# Fitting a helical minibinder to a peroxiredoxin

This site on an alphaproteobacterial thioredoxin-dependent peroxiredoxin posed a mixed chemical problem. Lysines and arginines lay alongside small polar residues and greasy methionine and aromatic side chains. A binder had to cover the nonpolar surface while replacing the water it stripped from charged and hydrogen-bonding groups.

Target sequence: MTLLAAGDTAPHVTLPRDGGEIVNLGDFAGKNVVLYFYPRDDTSGCTKEAIDFTQNLAEFDALNAVVLGVSKDPVKKHDKFVAKHDLKIALLADTDSDVCERYGVWVEKKMYGKTHMGIERATFLIGPDGKIKQIWRKVRVPGHVDAVLEALRA

Starting minibinder, 69 residues: HRNLSERERRYLDYREMYQAWMQHKRAFRRRRRQAGGAPMSAADRETQAELEQHLDDLQAYLAYNFENL

Predicted complex (target, then binder):
Amino acid sequence: MTLLAAGDTAPHVTLPRDGGEIVNLGDFAGKNVVLYFYPRDDTSGCTKEAIDFTQNLAEFDALNAVVLGVSKDPVKKHDKFVAKHDLKIALLADTDSDVCERYGVWVEKKMYGKTHMGIERATFLIGPDGKIKQIWRKVRVPGHVDAVLEALRA
Amino acid sequence: HRNLSERERRYLDYREMYQAWMQHKRAFRRRRRQAGGAPMSAADRETQAELEQHLDDLQAYLAYNFENL
């Protein structure tokens, strides 16, 4: 049992994004990376979260930050999700990989007395040196994007 | 649930969670109607966020356990 913590090197990421291109986390050396994990494309909360990040991209860019979302949905579902909501962030498909597992966000969840495996809504702020600066776990979507921006400004 | 397959157990769990979520949502919507347009309390905002998160999780559960990707 090894949960990531601030100061840890972010586990490597090599995943296809919406559109099919391969994204490597290492390509963003020198930038802040907001790597967020969400349960599934085109659900109510996941949509609000992605739209919130998109609407604030200019502020993230001004803070030398890129935003990457991760779920286990395949590239084709990401393509539809991006097109439907005019999303401007990259959405990475962990369909055939173990990035969610490596980040410790493929977890046992409890809902109404039952347990199941699923993606914990979480966000990792990764600094320009590839080390984790801050982690948000069990994220509630309202206010979250603003909290990430505040952390980047601190 | 004696000798149910893993898939059958997951489906029964889904049904139970979805029904509980529906009951939870119904109770919340009734409380909101009784409030008559008043601004949400902090507790009501948390309940709304929780219902939304649980719906996201239910939809994800269905997709990851029963849909071919």

The structures, and every verdict on whether a swap helped binding, were computed rather than measured. Each trial modified the best design so far, called the baseline.

## Trial 1: A20P/E52A

A20P/E52A was predicted to be damaging. In binder helix 2, alanine gave up E52's hydrogen bond to target S44 and salt bridge to target K48. In helix 1, proline still met target Y112, although it may have strained the helix. Either swap could have been responsible.

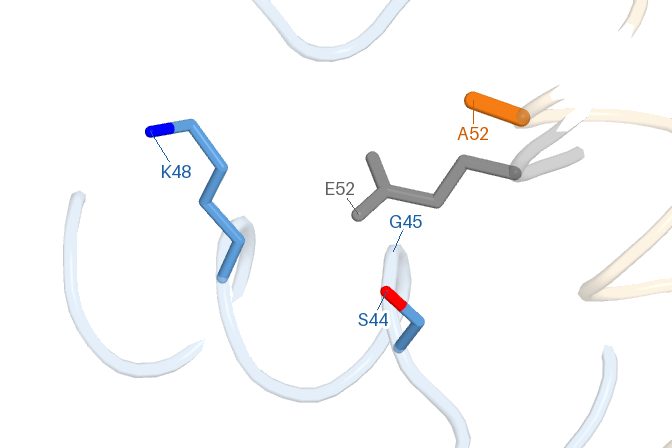
E52A beside target S44, G45 and K48, with the old side chain gray, the new one orange and target residues blue. Only one of the repeated predictions is pictured each time, with dashes for its possible hydrogen bonds; the description keeps to bonds found in a majority of the models.

## Trial 2: E46D

E46D was predicted to be tolerated, and the baseline stood. Shortening this helix 2 acid reduced its salt bridge with target R140 to a glancing contact, suggesting that the bridge contributed little.

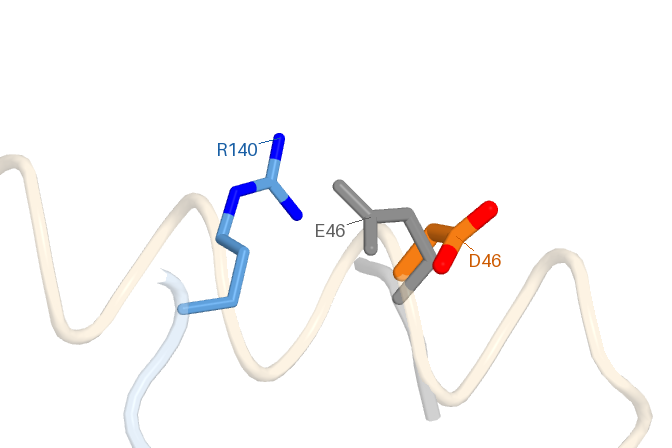
E46D with target R140.

## Trial 3: A20E

A20E was predicted to be harmless but was not kept. Glutamate lay against target Y112 as alanine had, while binder H24 lost its hydrogen bond to that tyrosine at no evident net cost.

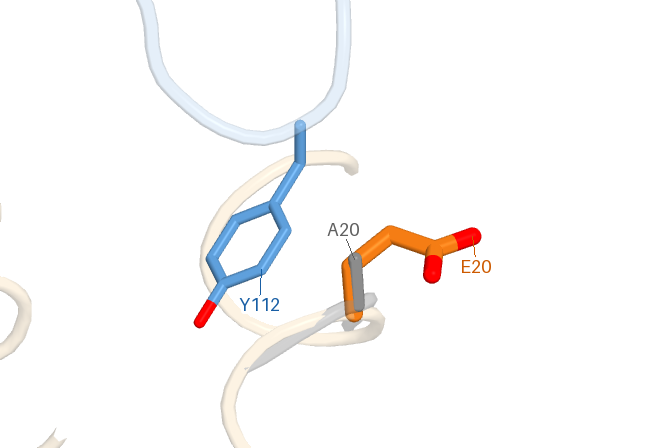
A20E beside target Y112.

## Trial 4: E16K/D56Y

E16K/D56Y was predicted to destabilize the complex severely. Binder D56, in helix 2, had hydrogen-bonded to target T43 and the backbone of S44, G45 and C46, and paired with R121. Binder E16, in helix 1, had paired with target K114. The variant could not be placed reliably, so crowding by tyrosine and repulsion between lysines were only plausible causes.

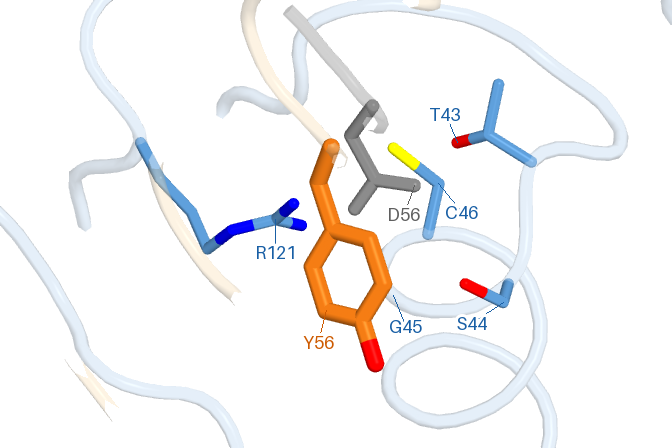
D56Y with target T43, S44, G45, C46 and R121.

## Trial 5: Q53N/Q59H

Q53N/Q59H was predicted to be advantageous and became the baseline. In helix 2, the shorter N53 kept the hydrogen bond to target R121 and added one to the backbone of target V139. H59 rested on target T43, as glutamine had. The added bond was an attractive explanation, but neither swap was tested alone.

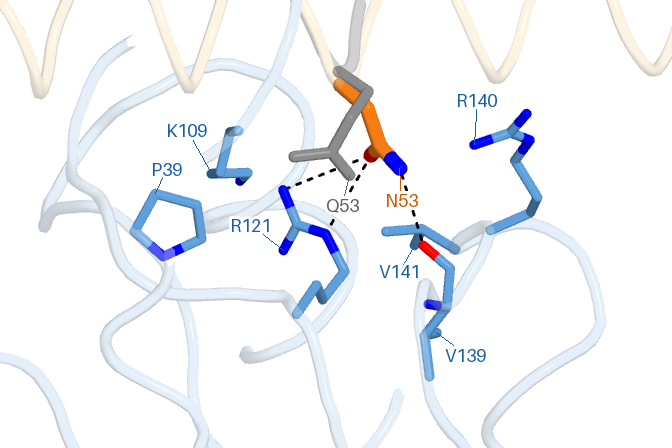
Q53N among target residues including R121, V139 and R140.

## Trial 6: A20G/E46D

A20G/E46D was superior by the score, and both swaps were carried forward. Glycine only grazed target Y112, where alanine had packed, and this time D46 preserved the salt bridge with target R140. E46D alone had been neutral on the earlier baseline, and these contacts did not explain the gain.

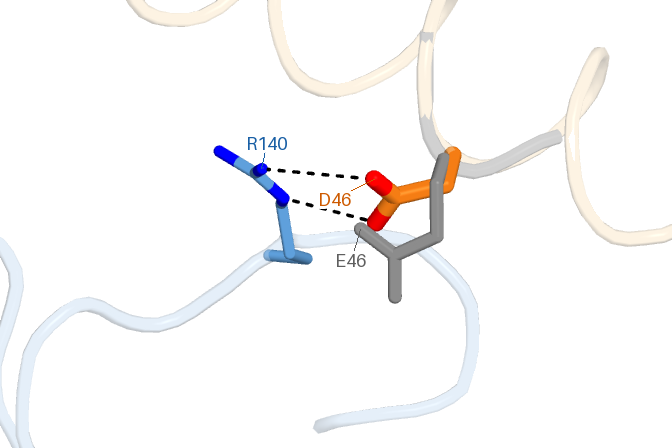
E46D beside target R140.

## Trial 7: N68H

N68H was predicted to be neutral and was dropped. Neither side chain at this binder loop position made lasting contact with the target.

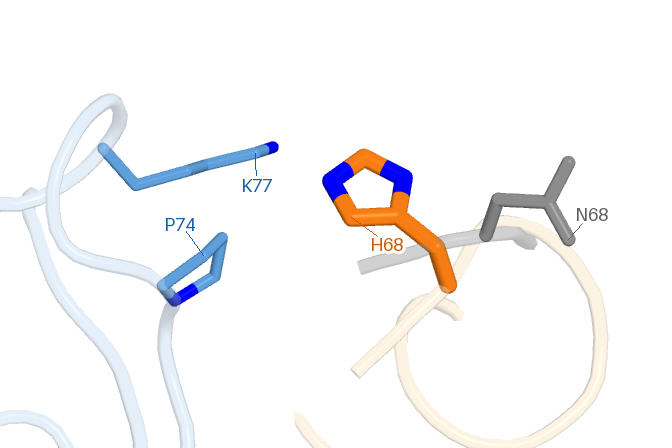
N68H with target P74 and K77.

## Trial 8: D13S/E50A

D13S/E50A was predicted to be very harmful. Serine in helix 1 still touched target K114 but lost the salt bridge, and alanine in helix 2 largely surrendered E50's packing on target R140. Binder E16 also released K114, and W21 left target Y112. New bonds from binder R10 and Y14 to the target T115 backbone did not compensate. Removing two acids probably suited this basic surface poorly.

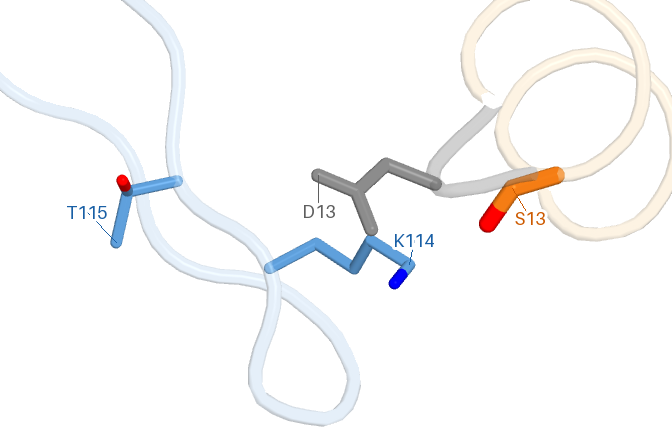
D13S near target K114 and T115.

## Trial 9: N53Y

By the score, N53Y was far inferior. The ring lay against target K138, V139 and R140 but forfeited asparagine's hydrogen bonds to R121 and the V139 backbone. Binder D46 and E50 lost hold of R140, and H54 lost its bond to target Y112. Bulk seemed a poor substitute for well-placed polar groups.

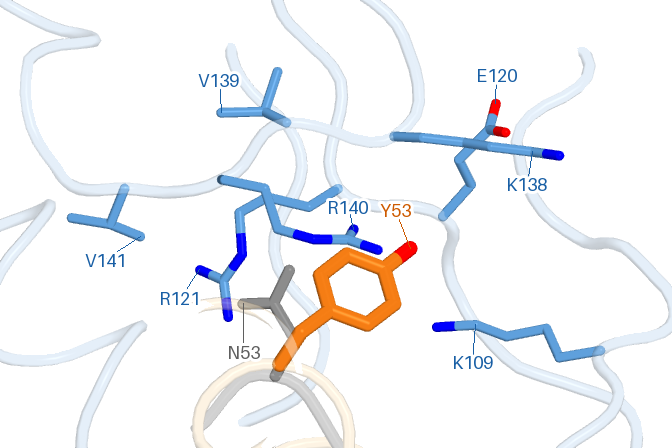
N53Y among target residues including R121, K138, V139 and R140.

## Trial 10: E16Q

E16Q was predicted to be tolerated, leaving the baseline unchanged. Glutamine stayed against target K114 and exchanged the salt bridge for a hydrogen bond to the target Y112 backbone, perhaps an even trade.

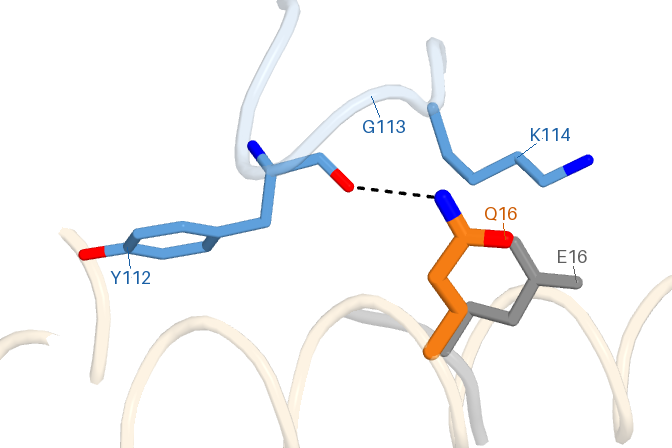
E16Q with target Y112, G113 and K114.

## Trial 11: D46Q/E52D

D46Q/E52D was predicted to destabilize the complex. Q46 touched target R140 without the former charge pairing. D52 kept its polar links to target S44 and K48 but no longer packed against them, probably for lack of reach. Helix 1 contacts also rearranged, with binder E16 leaving target K114 and Y14 arriving there. The blame could not be apportioned.

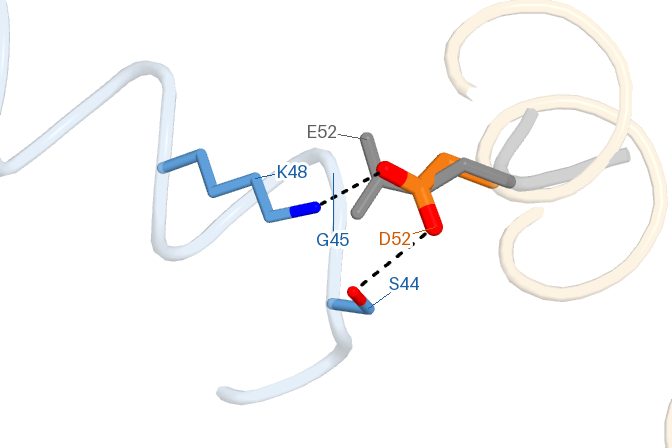
E52D beside target S44, G45 and K48.

## Trial 12: L58H/A63W

L58H/A63W, both in helix 2, was predicted to be severely damaging. Histidine retained leucine's contact with target M111, and tryptophan extended alanine's contact with target R40 to P74 and K77. The contacts gave no clear cause, although a polar ring against methionine or an oversized indole could have been costly.

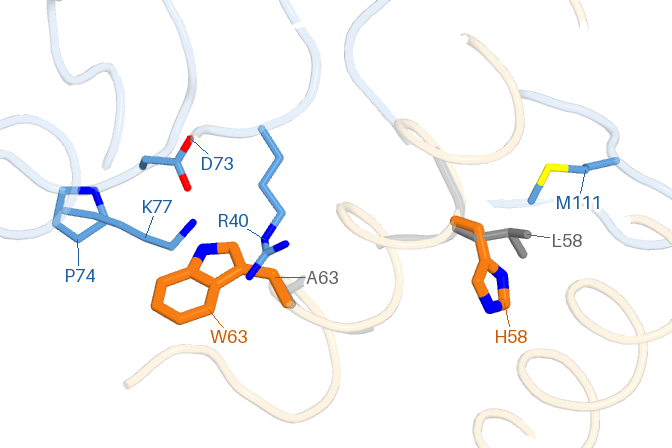
A63W and L58H with target R40, D73, P74, K77 and M111.

## Trial 13: L55S

L55S was predicted to stabilize the complex and joined the baseline. Neither residue at this helix 2 position held a steady target contact. Elsewhere, binder D57, A60 and Y64 stopped packing against target M111, R40 and K72, respectively. The contacts left the improvement unexplained.

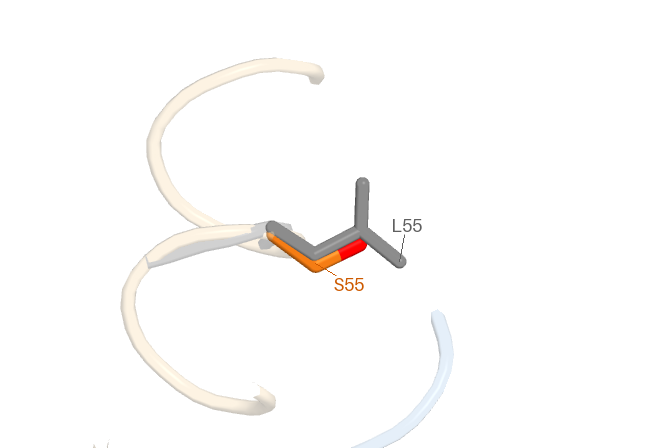
L55S, with no target residue near enough to draw.

## Trial 14: D56E

D56E was predicted to be very harmful. Glutamate kept the salt bridge to target R121 and most of the hydrogen bonds, but lost the bond to the target S44 backbone and the packing on C46. Binder N53 also lost R121, and E52 packed less extensively. With charge preserved, the extra methylene probably spoiled a precise fit at the start of the target helix.

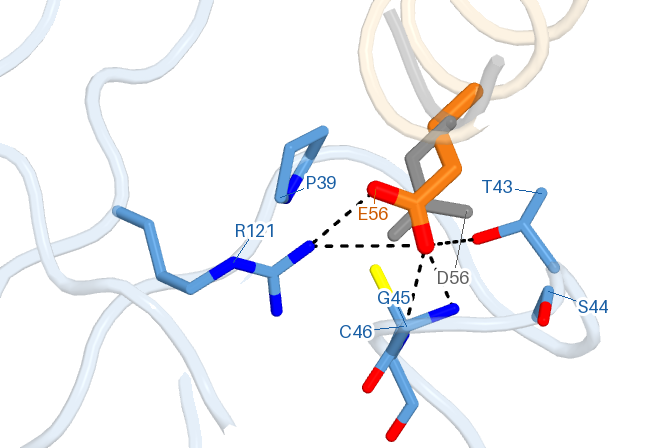
D56E with target P39, T43, S44, G45, C46 and R121.

## Trial 15: N68H

Repeated on the newer baseline, N68H was again predicted to be harmless and was not retained. The loop position remained disengaged from the target.

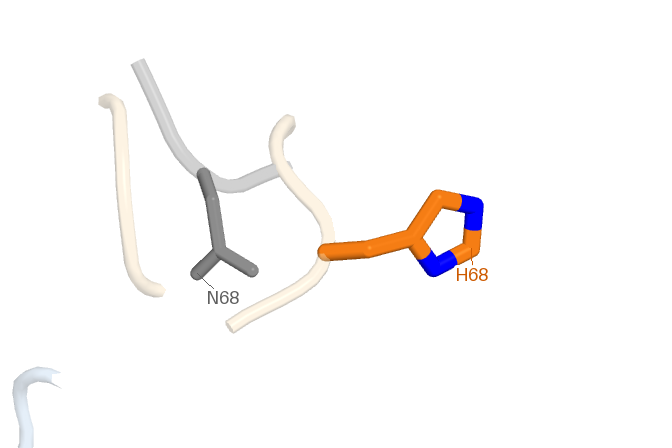
N68H, with the old binder laid onto the new pose and no target residue close enough to draw.

## Trial 16: D56P/L69I

D56P/L69I was far inferior by the score, and no dependable binding pose emerged. Binder loop residue L69 had only brushed target R40, so suspicion fell on the proline, which removed D56's carboxylate and could have distorted helix 2. The pair did not isolate that effect.

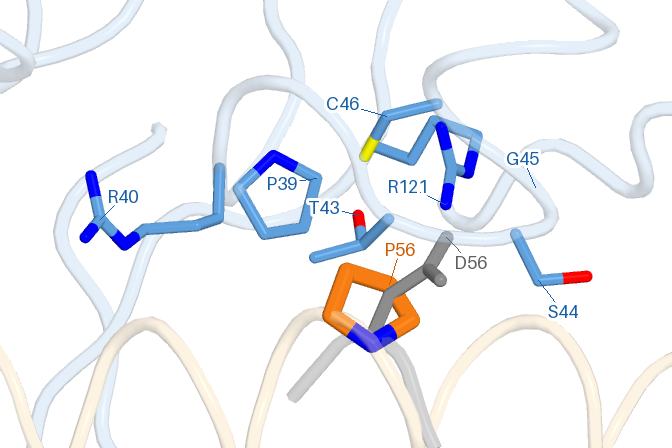
D56P among target residues including T43, S44, G45, C46 and R121.

## Trial 17: G20M/A60Q

G20M/A60Q was predicted to be harmful. Methionine restored packing on target Y112. Q60, in helix 2, kept alanine's contact with target P39, reached G118 and bonded to the I119 backbone. However, binder H54 and Y64 lost hydrogen bonds to target Y112 and P39, and binder M17 left target H116. One or both larger residues may have displaced their neighbours.

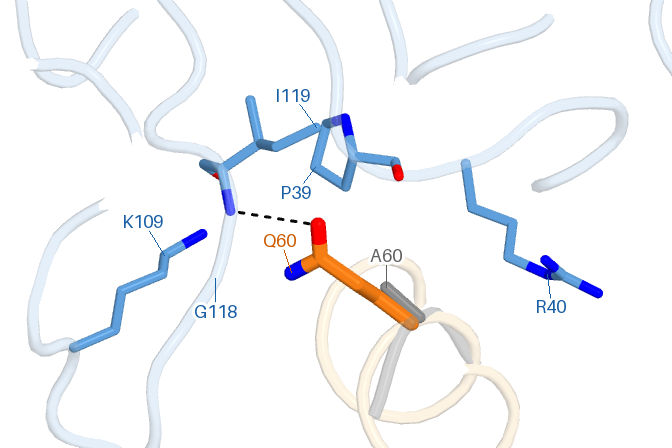
A60Q with target P39, R40, K109, G118 and I119.

## Trial 18: L58E

L58E was predicted to destabilize the complex greatly. Leucine had nestled against target M111, whereas glutamate found no consistent partner. A need for nonpolar packing here would also fit the earlier result with L58H/A63W.

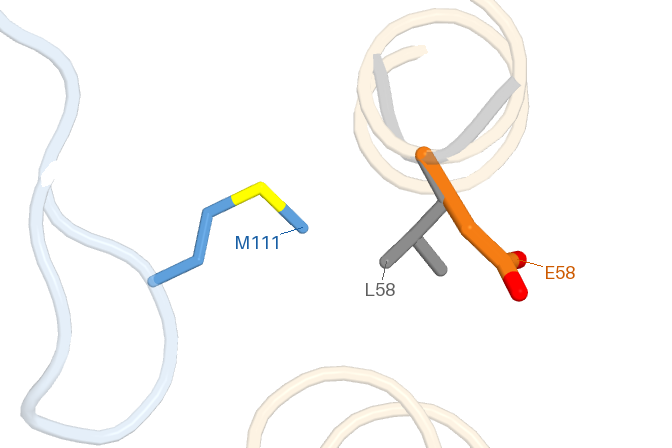
L58E with target M111.

## Trial 19: K25R/Q34A

K25R/Q34A was predicted to be tolerated, and the baseline stayed. Neither helix 1 position engaged the target steadily before or after.

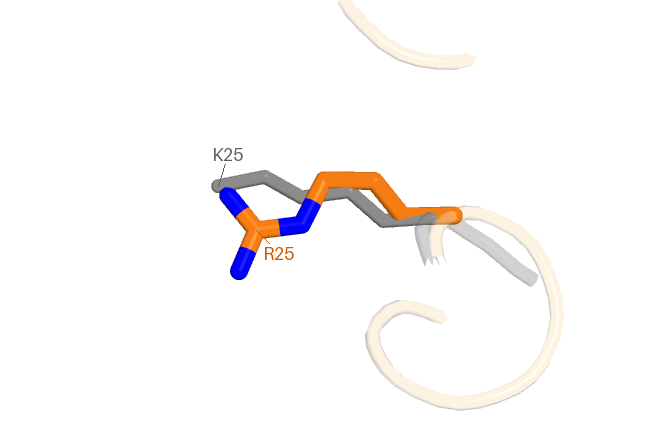
K25R, with no target residue within drawing distance.

## What this target wants

The best design was the baseline from trial 13, carrying A20G/E46D/Q53N/L55S/Q59H. It was far superior to the start by the score, and its interface was modelled with confidence.

Final sequence: HRNLSERERRYLDYREMYQGWMQHKRAFRRRRRQAGGAPMSAADRDTQAELENHSDDLHAYLAYNFENL

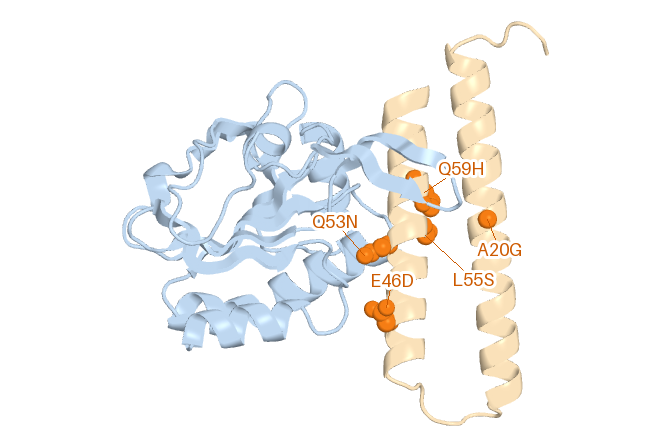
The final complex, with the target pale blue, the binder pale orange and side chains that differ from the start as orange spheres.

The predictions favored an aspartate at binder position 56, fitted against target residues T43 to C46 and paired with R121. Around it they favored a compact amide at 53 linking target R121 and V139, glutamate at 52 reaching target S44 and K48, and nonpolar leucine at 58 on target M111. Binder acids at 13, 46 and 50 faced target K114 or R140, though none had its charge removed alone, while position 16 accepted a neutral amide. Binder M17, W21, H24 and H54 covered the patch around target M111 and Y112 but were never varied.

The best design also had small residues at 20, 55, 60 and 63, although only serine 55 was isolated as a gain. The predictions argued against lengthening or replacing D56, placing a bulky ring at 53 or an acid at 58, and adding contacts at the expense of existing hydrogen bonds.